# Nanobody variants against a bacterial polymerase beta nucleotidyltransferase domain-containing protein

Target, a bacterial polymerase beta nucleotidyltransferase domain-containing protein: MVYTIDELREFIEPIARKYRLRAVYLFGSYARNNATDSSDVDILVDREGSVIRSMFDMGGLYADLCDNIGREVDLVTTQTLEQKSTQERMPWFVDNLQKEKVKIYEQR

Starting nanobody (VHH), numbered sequentially along the chain: QLQLVESGGGLVQAGGSMRLSCAASGSLSGYFVGWHRQAPGKQRELVAAIEGDDTSYDDSVKGRFTISRDNTKNTVYLQMNSLKVEDTAVYYCARLDNDFAMKAYWGQGTQVTVSS

Folding the sequences together gives this model.
């Protein structure tokens, strides 16, 4: 089953509110509109100002996303994406992600 | 492919104790490994985690549950004491990789039933 972006927003929005995430984006095949039944859901979160303080909190966020979406998730934070070491190791991936990402949630 | 197999679940009376094991087909050393549980009709929740020498617990299990690791056996344990009926759930272990992207490897789960 391939989700629509609106379905993914519906699954993710309550979780984004629970953790007070600043923004959530899709990237990868769902953002490119070429997802298949076997595609993971690739999610970028901006946790600035959120309630997340530890890896335990990140583990909880990850589990909530997997449970609510019902399939495998690849979860990246904007902090990790912006690290100099990440940009040096994977410049093509970082560049492509920034170009293709689709915002599905923003805190107001 | 990394495989995780939980064992040790079963029926136990309230106030009792039980030890769960999570055996892995590969290394758990240096990784974040958590125990999650899912009660009927509820979402899966992370209750205990270990990364290196650091352990963390959800408030609902602090002081009753202890997570530990034996790296020579690629096994993580959950010692559950003073069990309550509300601890009834399927317990899953997961290795949560956090190199660039966060991704989990889940076990199949073991049922824990606490009777009054």

All structures and binding outcomes below were predicted by computer rather than measured.

## Y57F

All told, the Y57F variant was predicted to bind the target more strongly than the starting nanobody, and it became the working design. The mutation removed a hydroxyl group from CDR2 while preserving the aromatic ring. Both tyrosine and phenylalanine only grazed target Phe56, so the contacts did not explain the gain.

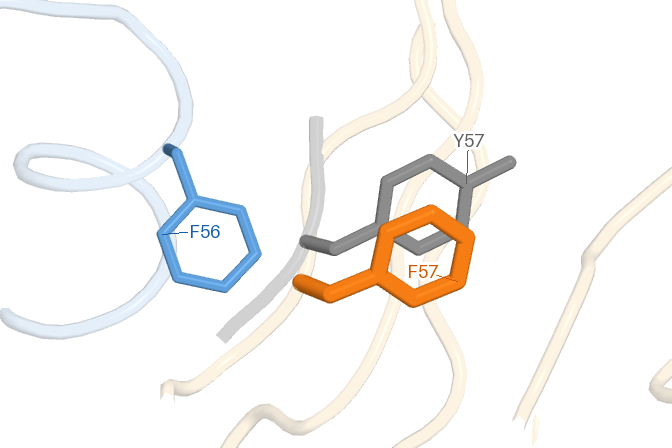
Y57F beside target Phe56, with the old side chain in gray, the new one in orange and the target in blue. Dashes in these pictures mark polar contacts in a single prediction; the description keeps to bonds found in a majority of the models.

## N98D and A101S

Within the binder, the paired CDR3 mutations N98D and A101S sharply decreased predicted affinity and were not kept. Asp98 lay against target Met55, as Asn98 had. Ser101 remained marginal to target Leu75 and Val76 and also brushed Asp74. Elsewhere, binder Arg44 lost a backbone hydrogen bond to target Asp67. A negative charge beside nonpolar methionine may have been costly, but neither mutation was tested alone.

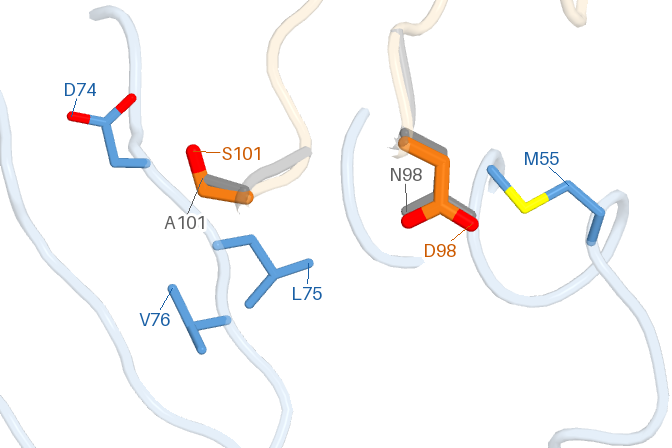
N98D and A101S with target Met55, Asp74, Leu75 and Val76.

## F100V

Applied to the working design, F100V favored predicted binding and was carried forward alongside Y57F. In CDR3, Phe100 had reached across target Val76, Thr80, Leu81, Thr86, Met90 and Phe93. The smaller valine retained only Thr86, Met90 and Phe93. A broader footprint was therefore not necessarily better, and a compact, branched side chain may have fitted this largely nonpolar patch more comfortably.

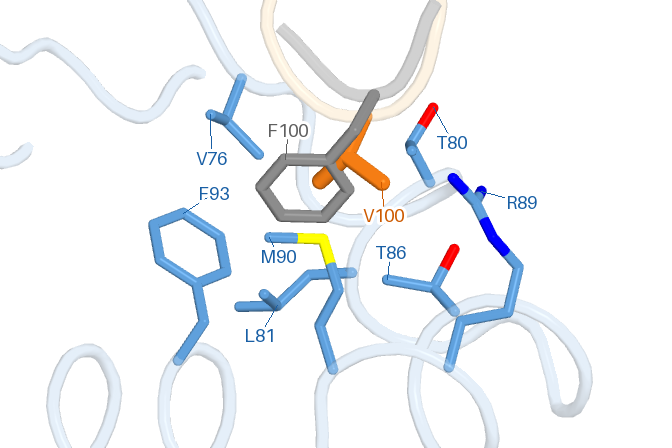
F100V among target Val76, Thr80, Leu81, Thr86, Arg89, Met90 and Phe93.

## F57N

Overall, the F57N candidate was predicted to bind more weakly than the working design, so Phe57 stayed. The small, polar asparagine made the same glancing contact with target Phe56 as the ring it replaced, leaving the cause unclear. Phenylalanine had now outranked both tyrosine and asparagine, which suggested a preference for nonpolar character at this CDR2 position.

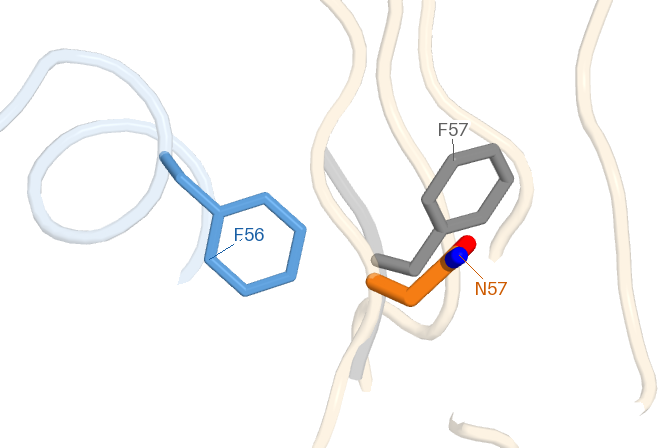
F57N next to target Phe56.

## A49T

In CDR2, the A49T mutation greatly lowered computed affinity and was set aside. Alanine and threonine both rested against target Phe56, but the candidate lost the contact between binder Leu96 and target Met55. Threonine adds a branch and a hydroxyl group, which may have been hard to accommodate beside the target's ring without shifting the interface.

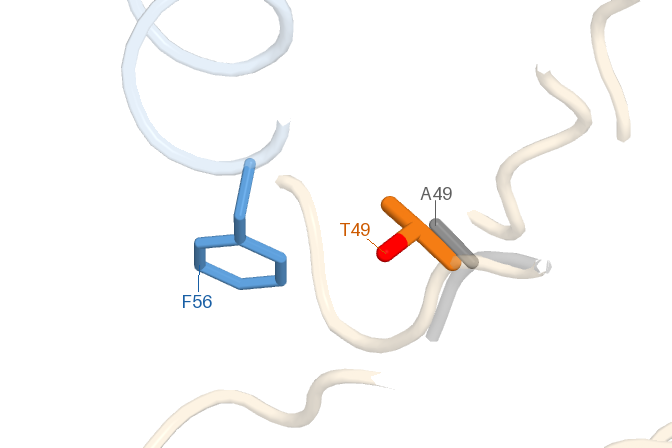
A49T alongside target Phe56.

## N98L

Introduced into the working design, N98L strongly disfavored modelled binding, and Asn98 was retained. Leucine preserved this CDR3 position's contact with target Met55, while binder Leu96 lost its own contact with that residue. Although leucine would ordinarily suit a methionine neighbor, matching hydrophobicity was not enough. The asparagine amide may have helped shape the loop, a role the contacts could not establish.

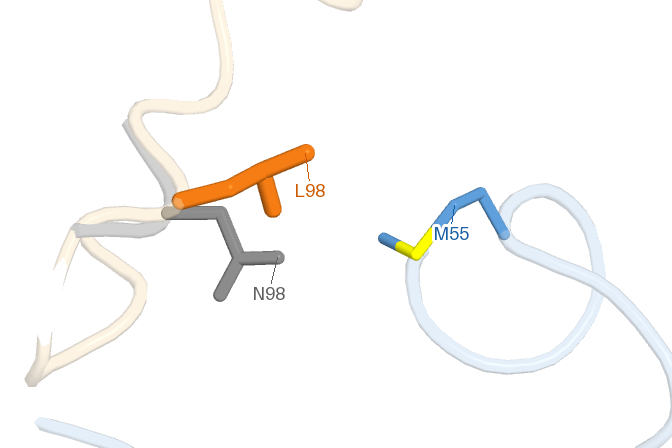
N98L beside target Met55.

## M102S

Taken as a whole, the M102S variant was predicted to bind far more weakly than the working design and was dropped. Met102 in CDR3 had nestled among target Met55, Met58, Tyr62 and Leu75, with a hydrogen bond joining its backbone to that of Leu75. The serine variant could not be placed reliably, so its contacts were unknown. A short, polar side chain probably could not fill the hydrophobic space that methionine occupied.

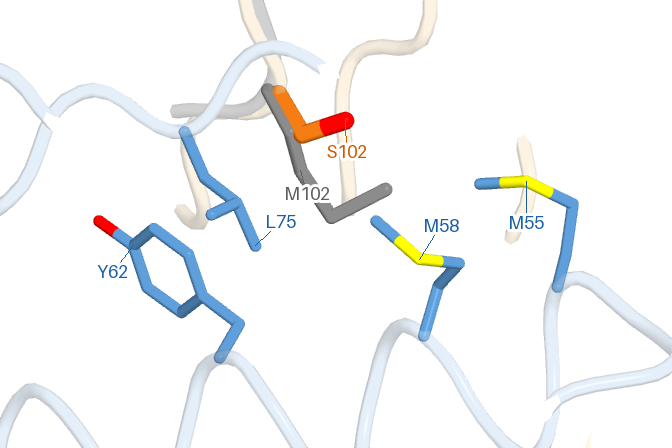
The M102S site with target Met55, Met58, Tyr62 and Leu75.

## F32Y and S56G

Together, F32Y in CDR1 and S56G in CDR2 markedly reduced predicted affinity, and neither was adopted. Phe32 had contacted target Met55 and Phe56. Tyr32 stayed against Met55, hydrogen-bonded to its backbone and reached target Gly59, but left Phe56. Binder Gly56 kept only a trace of the serine's contact with target Phe56, and binder Leu96 parted from Met55. Reduced coverage of the target's ring may have outweighed the new hydrogen bond, although the effects of the mutations could not be separated.

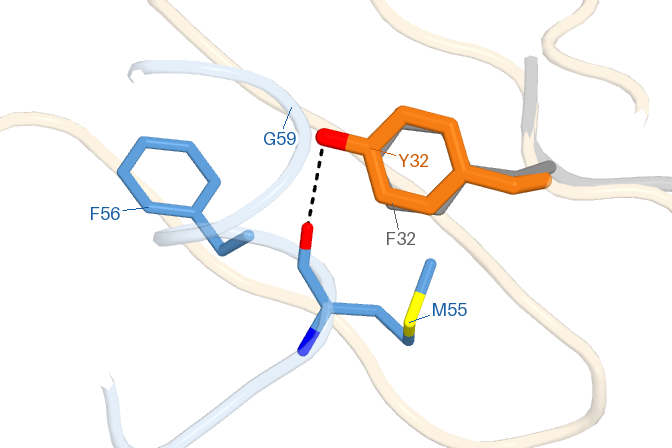
F32Y with target Met55, Phe56 and Gly59.

## K103I

Applied to the working design, K103I disfavored predicted binding and was not retained. Lys103 in CDR3 had formed salt bridges with target Asp40, Glu72 and Asp74. Isoleucine merely skimmed target Tyr62, Val73 and Asp74. The decline most likely reflected the removal of a positive charge from this acidic cluster.

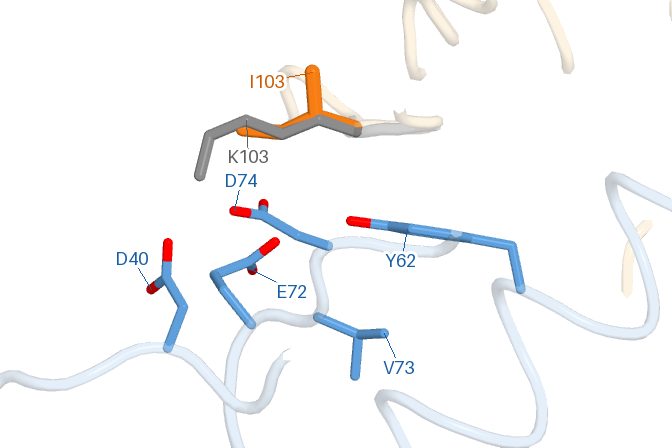
K103I with target Asp40, Tyr62, Glu72, Val73 and Asp74.

## E51F and K103V

All told, the candidate combining E51F and K103V was computed to bind much more weakly, leaving the working design unchanged. In CDR2, Phe51 settled against target Met55 and Phe56, whereas Glu51 had scarcely reached Met55. Val103 in CDR3 touched target Asp74 but could not replace the lysine's salt bridges.

Binder Phe32 and Asp54 gained contacts with target Gly59 and Phe56, respectively, while binder Leu46 lost both of those partners and Leu96 lost target Met55. The missing charge and the rearranged packing could each have contributed.

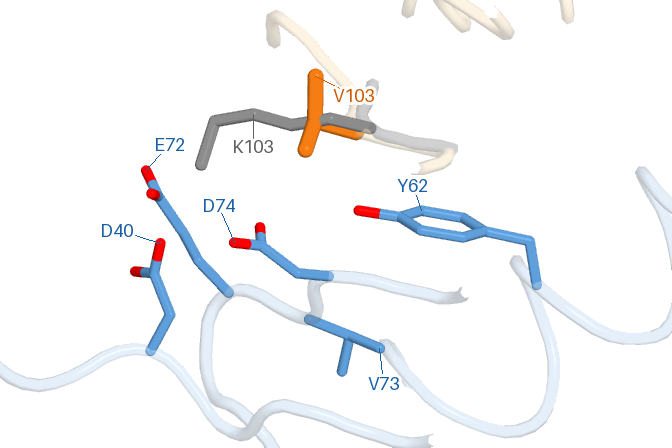
K103V with target Asp40, Tyr62, Glu72, Val73 and Asp74.

## V100T

Within CDR3, the V100T mutation decreased expected affinity, so Val100 stayed. Threonine kept the valine's contacts with target Met90 and Phe93, lost that with Thr86 and formed a hydrogen bond to Arg89. Because the two side chains are similar in shape, the result suggested that a methyl group suited this patch better than a hydroxyl, even one with a bonding partner.

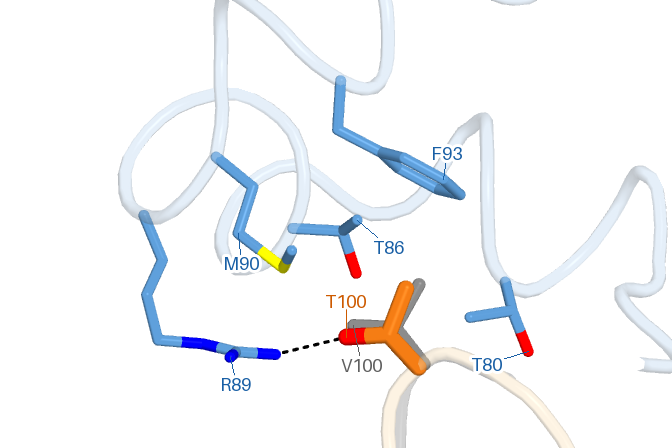
V100T among target Thr80, Thr86, Arg89, Met90 and Phe93.

## F32I and K103Y

Added to the working design, F32I and K103Y heavily disfavored modelled binding and were discarded. Ile32 in CDR1 held on to target Met55 but not Phe56. Tyr103 in CDR3 exchanged the lysine's salt bridges for faint contact with target Tyr62, Val73 and Asp74.

Binder Glu51 and Asp54 came to lie against target Phe56, while binder Leu46 lost target Phe56 and Gly59, and binder Gln43 lost its hydrogen bond to target Asn68. The loss of aromatic packing and of charge pairing plausibly both mattered, in unknown proportions.

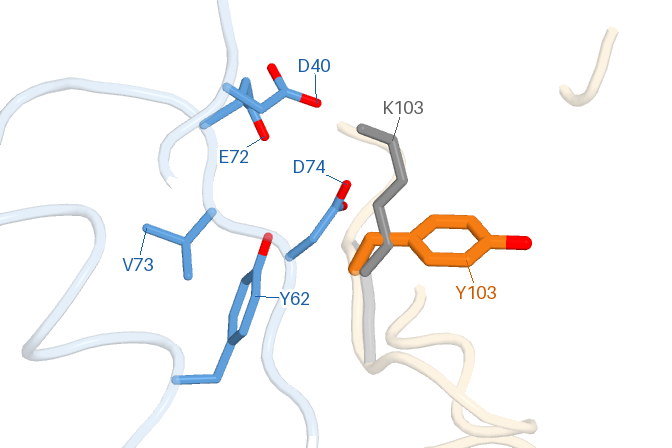
K103Y with target Asp40, Tyr62, Glu72, Val73 and Asp74.

## V100L

On balance, the V100L variant was predicted to bind more weakly than the working design and was not kept. Leucine maintained contact with target Met90 and Phe93 but not Thr86. Valine had thus outranked the larger phenylalanine and leucine as well as the more polar threonine, suggesting that this CDR3 position called for both small size and hydrophobicity.

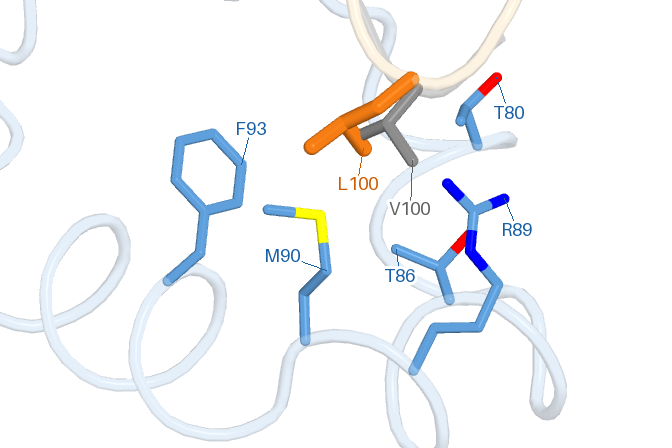
V100L among target Thr80, Thr86, Arg89, Met90 and Phe93.

## L96D

In the binder's CDR3, L96D severely reduced predicted affinity and was rejected. Leu96 had rested against target Met55 and Tyr62, but no dependable arrangement of the complex emerged with aspartate. Burying a carboxylate against these largely nonpolar side chains would probably have stripped away its water without supplying a countercharge.

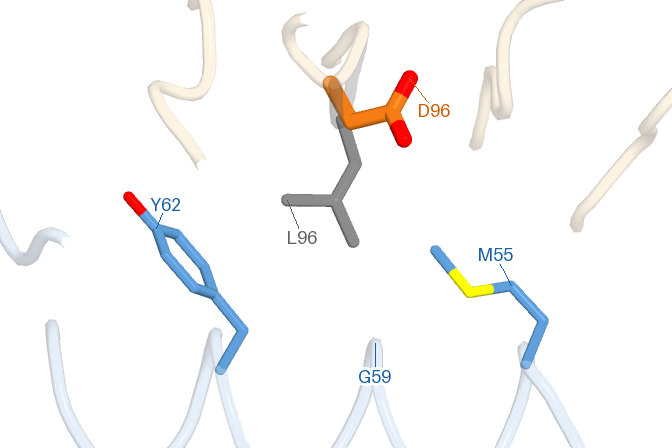
L96D laid onto the earlier design's pose, with target Met55, Gly59 and Tyr62.

## L96Y and K103R

Applied together in CDR3, L96Y and K103R favored predicted binding, and both entered the working design. Tyr96 kept the leucine's contact with target Tyr62 and met Gly59 in place of Met55. Arg103 preserved the salt bridges to target Asp40 and Asp74, though not to Glu72. In the binder's framework, Arg44 gained a salt bridge with target Asp67, and Trp106 came against target Tyr62.

An aromatic ring may have suited the helix surface left open by glycine, while arginine maintained the positive charge. Neither mutation could be credited alone. The gain also showed that contact between position 96 and Met55, lost in several poorer candidates, was not indispensable.

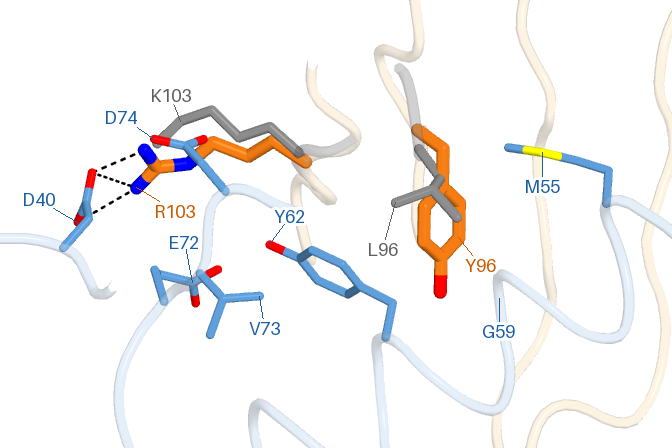
L96Y and K103R with target Asp40, Met55, Gly59, Tyr62, Glu72 and Asp74.

## F32H

All told, the F32H variant was predicted to bind far more weakly than the working design, so Phe32 remained. Histidine preserved this CDR1 position's contact with target Met55 but lost target Phe56, as tyrosine and isoleucine had in the paired candidates. Here the mutation stood alone, supporting the inference that a nonpolar ring spanning both target residues was important.

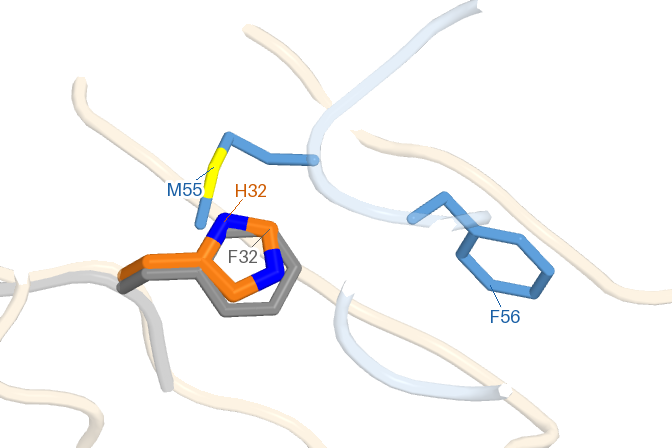
F32H beside target Met55 and Phe56.

## The final design and the target's preferences

The best design carried Y57F, L96Y, F100V and K103R. It was predicted to bind far more strongly than the starting nanobody, and its interface was modelled with confidence.

Final sequence: QLQLVESGGGLVQAGGSMRLSCAASGSLSGYFVGWHRQAPGKQRELVAAIEGDDTSFDDSVKGRFTISRDNTKNTVYLQMNSLKVEDTAVYYCARYDNDVAMRAYWGQGTQVTVSS

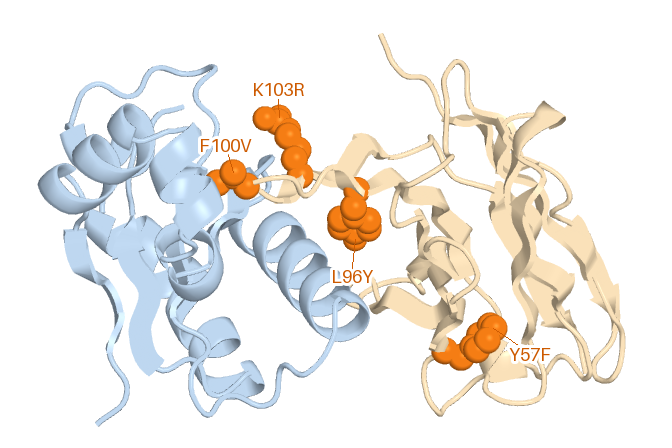
The whole final complex, with the target in pale blue, the binder in pale orange and the side chains that differ from the start as orange spheres.

The predictions favored a binder that covered the target's helical surface from Met55 to Tyr62 with closely fitted, mostly nonpolar side chains. Binder Phe32 spanned target Met55 and Phe56, with binder Leu46, Ser56 and the small Ala49 also surrounding that ring. Binder Met102 supplied a long hydrophobic side chain and a backbone link to target Leu75, while binder Tyr96, Ala104 and Trp106 gathered around target Tyr62. Asparagine was preferred at binder position 98 and phenylalanine at 57, for reasons the contacts left open.

Beyond that helix, the predictions favored compact, nonpolar valine at position 100, against target Thr86, Met90 and Phe93, and a positive residue at 103, facing target Asp40 and Asp74. Binder Gln43, Arg44 and Asp99 added polar links to target Asn68, Asp67 and Arg89, respectively, but were never varied.

The predictions argued against replacing Phe32 or Asn98, enlarging Ala49 to threonine, shortening Met102 to serine, placing an acid at 96, adding polarity at 57, adding bulk or polarity at 100, and removing the charge at 103.